Sequence changes in a nanobody directed at elongation factor 1-gamma

The target was the C-terminal domain of elongation factor 1-gamma (EF-1-gamma) from Prunus avium.

Target sequence: PKNPLDLLPPSNMVLDDWKRLYSNTKTNFREVAIKGFWDMYDPEGYSLWFCEYKYNDENTVSFVTLNKVGGFLQRMDLARKYAFGKMLVIGSEPPFKVKGLWLFRGQEIPPFVMEECYDMELYNWTKVDLSDENQKERVNQVIEDQEPFEGEALLDAKCFK

Starting nanobody (VHH), numbered sequentially along the chain: QVQLVESGGGLVQAGGSLRLSCAASGFTSSIKYSAWFRRAPGKEREFVAYIIRRNDYTEYTDSVKGRFTISRDHAKNTVSLQMNSLRPEDTAVYYCAKEAGSDSYGFNYWGQGTRVTVSA

Computed backbone of the complex, before any changes:
Amino acid sequence: PKNPLDLLPPSNMVLDDWKRLYSNTKTNFREVAIKGFWDMYDPEGYSLWFCEYKYNDENTVSFVTLNKVGGFLQRMDLARKYAFGKMLVIGSEPPFKVKGLWLFRGQEIPPFVMEECYDMELYNWTKVDLSDENQKERVNQVIEDQEPFEGEALLDAKCFK
Amino acid sequence: QVQLVESGGGLVQAGGSLRLSCAASGFTSSIKYSAWFRRAPGKEREFVAYIIRRNDYTEYTDSVKGRFTISRDHAKNTVSLQMNSLRPEDTAVYYCAKEAGSDSYGFNYWGQGTRVTVSA
């Protein structure tokens, strides 16, 4: 009764079903998990967002960069029932880039996430335009941890679910 | 329970070599990252070397590049640090650290340390 997102009209997408499909898909990821994601996705109830870290030139140490992303995901716990996220740490050597994809309940990044998770202001956020086939393909590539990603090696990836 | 046990420390002359090992036991979660840190007397613990399980990416502090090599033995579940061309300033207690589990921030498992003394 306290979270505004619980008051939204029901969505045809069941977030936990997606999270289970993602976690359980071990082989043929594109054909099973990615296809299943789009079969489940409800653009009326959810929105997709790319993010890119603003200060990549400061990511000069691999484990510090990975820990920064890990801490961000830990602080996102307040949004666990309303979100799924993938964060990629990119590069074969420093400085490392951080890029991600997030699925949020509703049509905007929830205001309480922006207010309470200060990490959010460290990223540039762009709503995915699903009418653009290149952006849709980029969503697939982030979810599957594609390597190379946009021509660069993948150091590691982290998932919020 | 979860245990990290370092071995291979000792006394060595400058220019010599030592090989440290870190044996891991009791882990139920996949170990994702392993590292060596060291602490010289009166100083804070400092980063030495790092390895990522996913792709064997390695990283070293500048003062040990070219002299130290971190590696892991998948079959024995051990991580090693080959230390060559040792210098007196490498004298420290060396600690194995590991990060395991999907939700951890930073290294959440540490060994007791093994002492390395490098005489001039």

All structures and effects on binding described here were predicted by computation, not measured.

(1) The first candidate carried S102D in CDR3 of the starting design, which served as the initial template. The serine had no stable contact with the target. The change was predicted to leave affinity about as it was. D102 formed a salt bridge with target K161 and binder Y105 reached target L73, but binder F107 lost contact with target F63. The gains and the loss may have cancelled, and the template was kept.

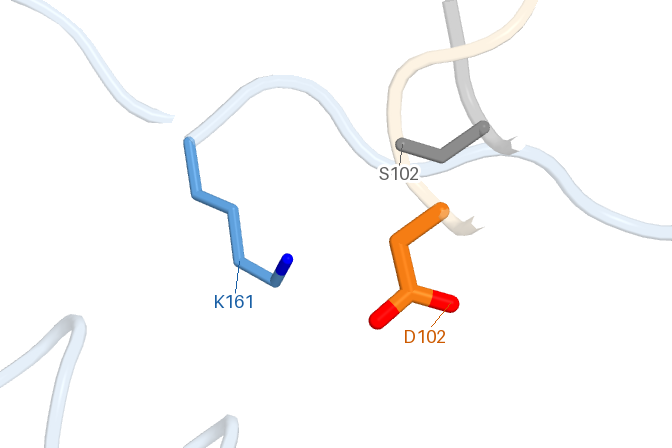
S102D beside target K161, with the old side chain in gray, the new one in orange and the target in blue. In every panel, a dashed line is a polar contact in that particular model; the text follows the consensus of the predictions, so the two can differ.

(2) Y57V replaced a CDR2 tyrosine that lay against target S62, F96 and L155. Against the template, the candidate was computed to be far worse, and it was dropped. V57 retained only L155, and binder R54 lost contact with target D156. New contacts from binder F37 and Y50 around target S62 and F63 did not compensate. Valine was probably too short to cover the surface spanned by the aromatic ring.

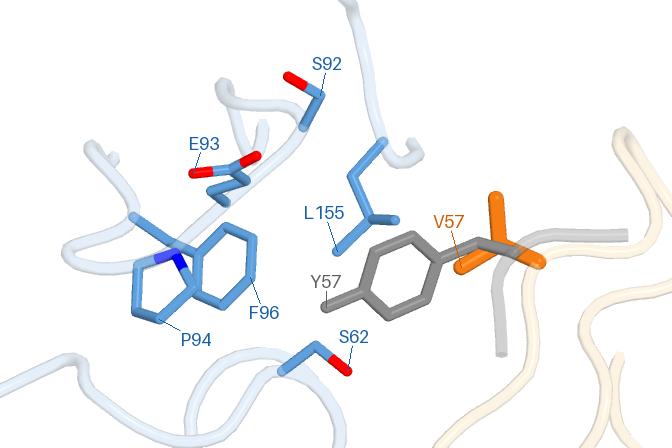
Y57V with target S62, F96, L155 and nearby residues.

(3) Y105Q altered a CDR3 tyrosine that rested on target N67 and G71. Its predicted effect on binding was roughly neutral, and the tyrosine stayed. Q105 hydrogen-bonded to the backbone of target N67 and lay over G70 and G71, while binder F37 gained contact with target F63. This small patch seemed to accept a polar amide about as readily as a ring.

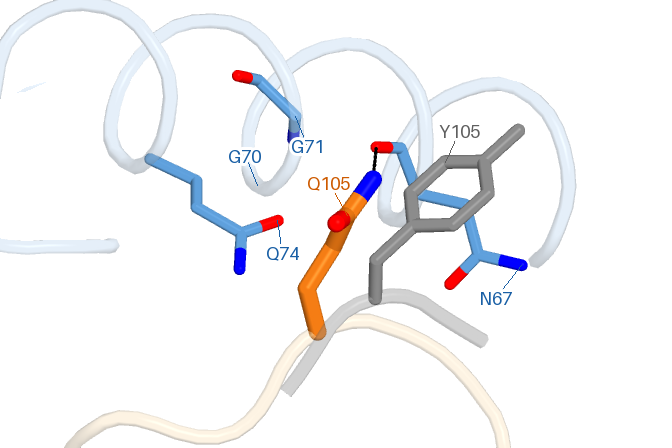
Y105Q with target N67, G70, G71 and Q74.

(4) Y33K replaced a CDR1 tyrosine that touched target L66 and D156 and hydrogen-bonded to D156 and K158. When the variant was set against the template, its predicted binding was superior, and it became the new template. K33 kept the L66 contact and formed a salt bridge with D156, although it sat near the like charge of K158. Binder F37 met target F63, binder Y50 gained hydrogen bonds to target S62 and the F63 backbone, and binder R54 lost contact with D156. Lysine plausibly suited the site by offering both an aliphatic stem for the leucine and a positive tip for the aspartate.

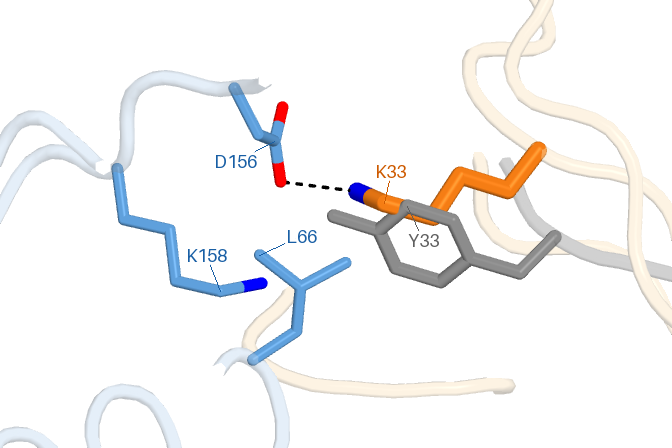
Y33K with target L66, D156 and K158.

(5) S102D was tried again, now in a template where the serine hydrogen-bonded to target K161. The change was predicted to improve affinity slightly and was carried forward. D102 only grazed target S23, C159 and K161, so direct contacts did not explain the gain. A longer-range attraction to nearby target lysines may have contributed.

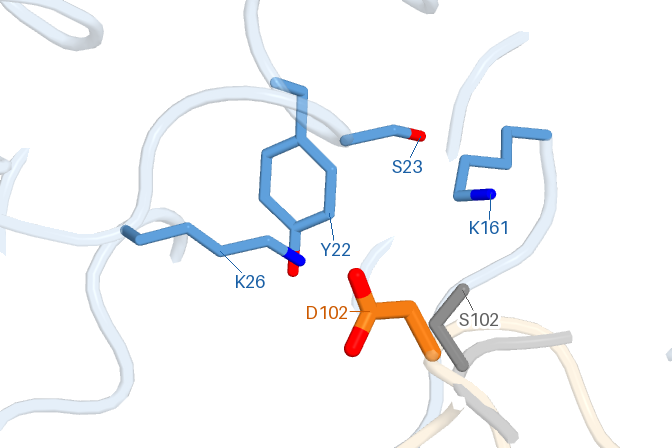
S102D with target Y22, S23, K26 and K161.

(6) This candidate combined K32T, K33R and D102S. In the template, K32 had no lasting contact, K33 touched target L66 and paired with D156, and D102 skimmed target S23, C159 and K161. The combination was computed to be about equivalent to the template and was not adopted. T32 remained unengaged, R33 kept L66 but lost the salt bridge, and S102 made only marginal contacts. Binder R54 exchanged its salt bridge to target E147 for one to D156, and binder Y50 and E59 added contacts with target S62. These shifts may have balanced out, but the effects of the individual changes could not be separated.

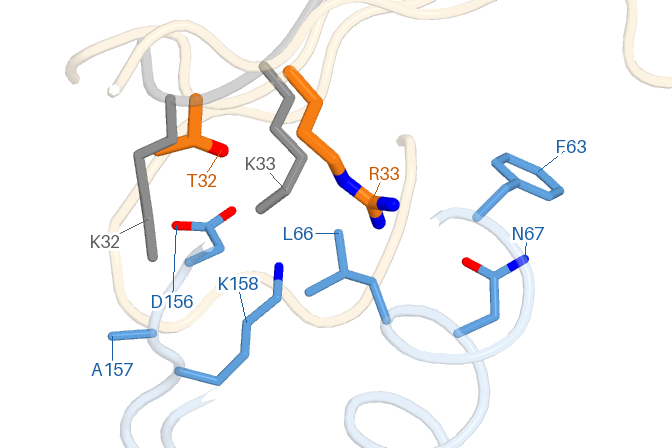
K33R and K32T with target F63, L66, N67, D156, A157 and K158.

(7) I52L changed a CDR2 isoleucine that sat against target L155. The modelled result was a large impairment of binding, and the template was retained. L52 reached target L66 as well as L155, but binder K33 lost L66, and binder Y50 lost its packing against target S62 and its hydrogen bond to the F63 backbone. Binder R54 and E59 gained contacts without making up the difference. With these neighbours, the differently branched leucine may have crowded the surrounding side chains.

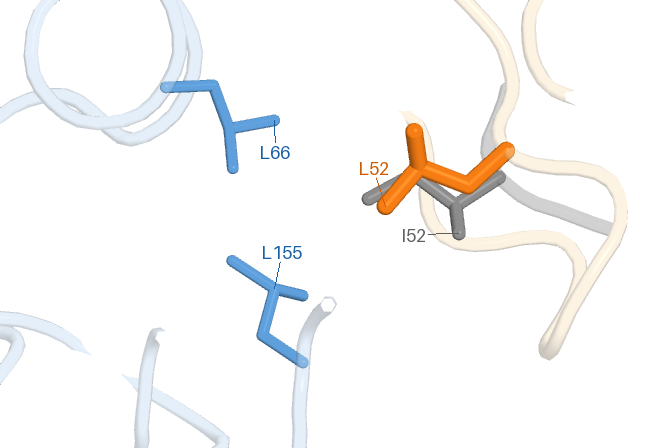
I52L with target L66 and L155.

(8) E99W replaced a CDR3 glutamate that formed a salt bridge with target K158 while lying near the like-charged D156. Compared with the template, the variant was far inferior in predicted binding and was discarded. It could not be placed reliably on the target, so no new contacts could be assigned. Loss of the charge pair, the bulk of tryptophan, or both could have been responsible.

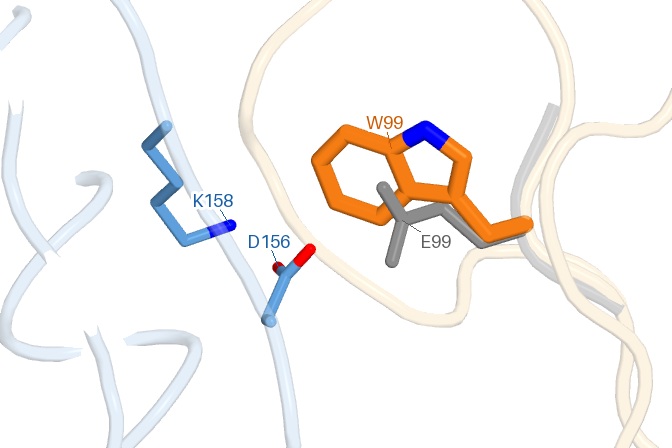
E99W with target D156 and K158, the old binder laid onto the new pose.

(9) K33R was next made alone, replacing the lysine that touched target L66 and paired with D156. The change was predicted to weaken affinity slightly, and lysine was kept. R33 still touched L66 and remained near target K158, but again formed no salt bridge with D156. Binder Y50 gained a hydrogen bond to the backbone of target S62. Positive charge alone seemed insufficient, perhaps because the broader arginine head fitted less well beside the aspartate.

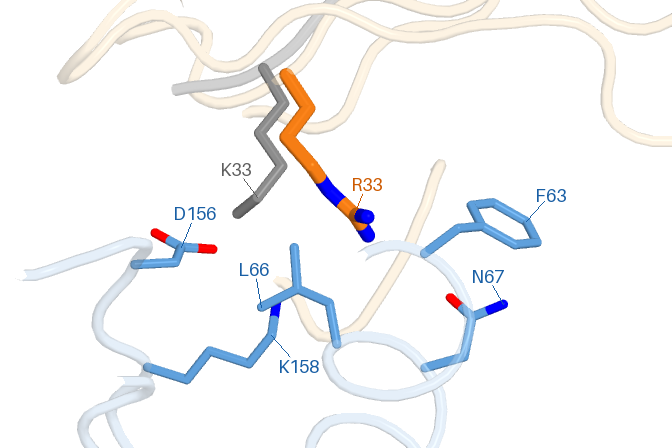
K33R with target F63, L66, N67, D156 and K158.

(10) D102V replaced the CDR3 aspartate that lightly brushed target S23, C159 and K161. Relative to the template, the candidate was computed to be worse and was set aside. V102 rested against K161, binder E59 added contact with target S62, and binder R54 lost target L154. Closer contact at position 102 was thus no guarantee of a gain, and its lysine-bearing surroundings probably favored a polar or acidic group over a hydrophobic one.

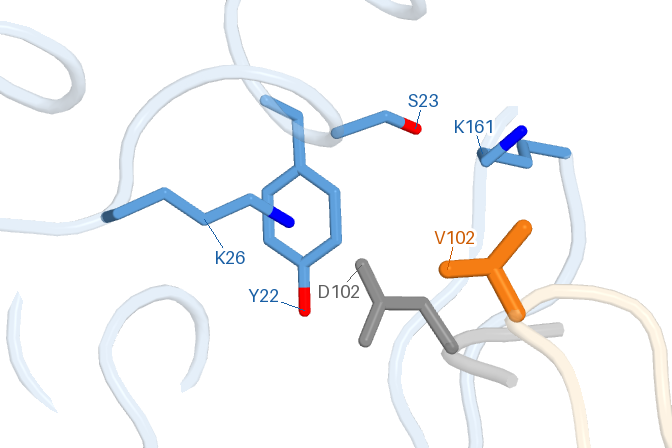
D102V with target Y22, S23, K26 and K161.

(11) K32S, Y50H and I52L were made together. K32 had no persistent contact, and I52 touched target L155. Y50 lay against target S62, F63 and L66, with hydrogen bonds to S62 and the F63 backbone. The predicted effect on binding was a slight improvement, and the candidate became the template. S32 just reached target K158, H50 kept the S62 hydrogen bond and the packing against S62 and F63, and L52 touched both L66 and L155. Binder D102 gained a salt bridge with target K161, whereas binder K33 lost both L66 and its salt bridge with target D156. Because I52L alone had been strongly unfavorable, its effect evidently depended on the accompanying changes. The smaller histidine, which no longer touched L66, may have made room for the leucine, although no candidate isolated that pairing.

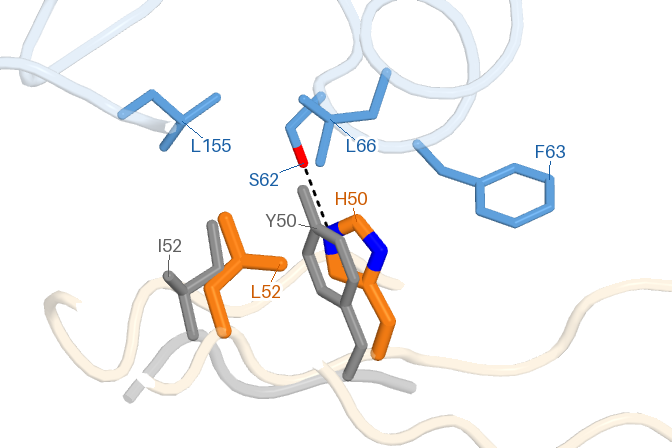
Y50H and I52L with target S62, F63, L66 and L155.

(12) E59F replaced a CDR2 glutamate that touched target V61 and hydrogen-bonded to both the side chain and the backbone of S62. Set against the template, the variant showed inferior predicted binding and was not kept. F59 lay against target V61 and F63 but could not make the hydrogen bonds. The added hydrophobic contact apparently did not repay the loss of this polar anchor.

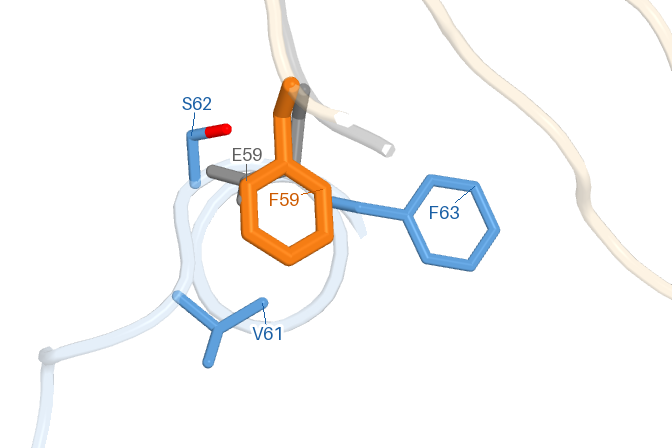
E59F with target V61, S62 and F63.

(13) A100L enlarged a CDR3 alanine that had no consistent contact with the target. The change was predicted to leave affinity essentially unaltered, and alanine was retained. L100 did not engage the target either. Binder D102 traded its salt bridge with target K161 for a hydrogen bond to Y22 and a backbone hydrogen bond with C159, and came near the like-charged D145. The loop seemed to adjust without net benefit.

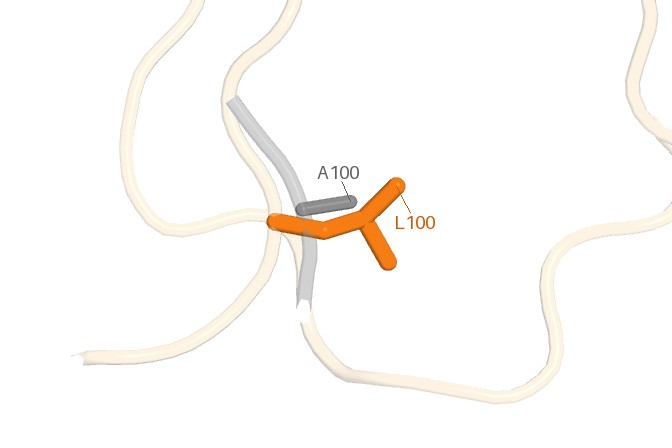
A100L, with no target residue close enough to be drawn.

(14) R54L replaced a CDR2 arginine that formed salt bridges with target D145 and E147 and leaned on L154. Against the template, the candidate was computed to be far worse, and it was rejected. No dependable bound arrangement emerged, leaving its contacts unknown. Leucine cannot pair with the acidic target loop, which suggested that the arginine's charge and reach helped hold the binder in place.

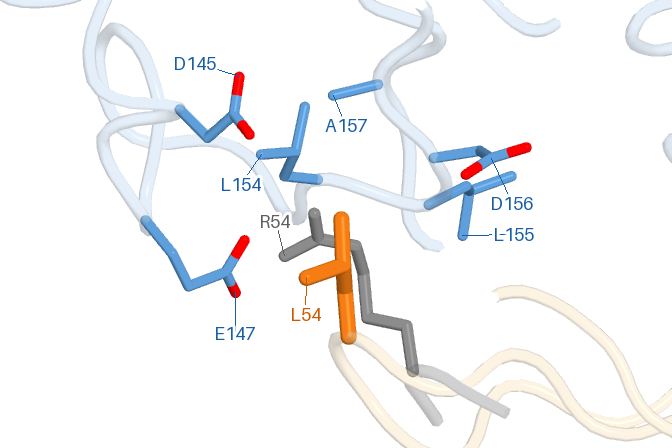
R54L with target D145, E147, L154, L155, D156 and A157.

The best design overall was candidate 11, which differed from the start by K32S, Y33K, Y50H, I52L and S102D. Its predicted binding was far better than that of the starting nanobody, and its interface was modelled with confidence.

Final sequence: QVQLVESGGGLVQAGGSLRLSCAASGFTSSISKSAWFRRAPGKEREFVAHILRRNDYTEYTDSVKGRFTISRDHAKNTVSLQMNSLRPEDTAVYYCAKEAGDDSYGFNYWGQGTRVTVSA

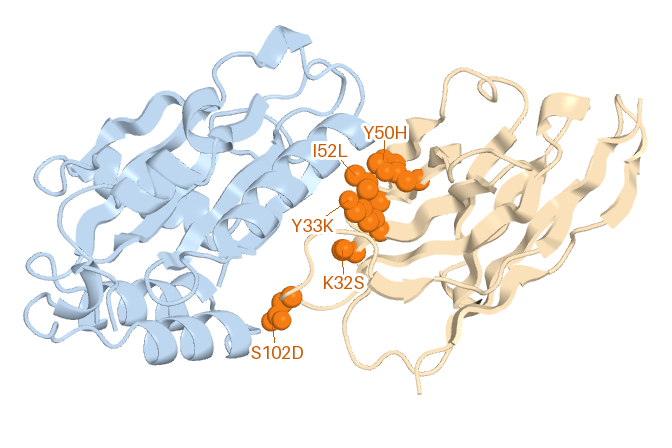
The final complex, with the target in pale blue, the binder in pale orange and the side chains that differ from the start as orange spheres.

Taken together, the predictions favored a binder anchored largely through CDR2. They called for a long, positive side chain at 54 facing target D145 and E147, an aromatic ring at 57 spanning target S62, F96 and L155, and a hydrogen-bond acceptor at 59 for target S62. Position 52 supplied an aliphatic contact with target L155, but leucine there was favored only alongside H50 and S32. In the final model, binder N55 also bonded to the backbone of target L154 and L155, and binder F37, F47 and F107 gathered around target F63, although none of these was varied.

Outside CDR2, the predictions favored glutamate at 99 opposite target K158 and, more mildly, aspartate at 102 near target K161. Lysine was preferred at 33 over tyrosine and, slightly, over arginine, even though its salt bridge was absent from the final model. Positions 100 and 105 tolerated the changes tried. The predictions argued against shrinking Y57 to valine, introducing L52 on its own, or putting hydrophobic side chains in place of the charged residues at 54, 59, 99 and 102.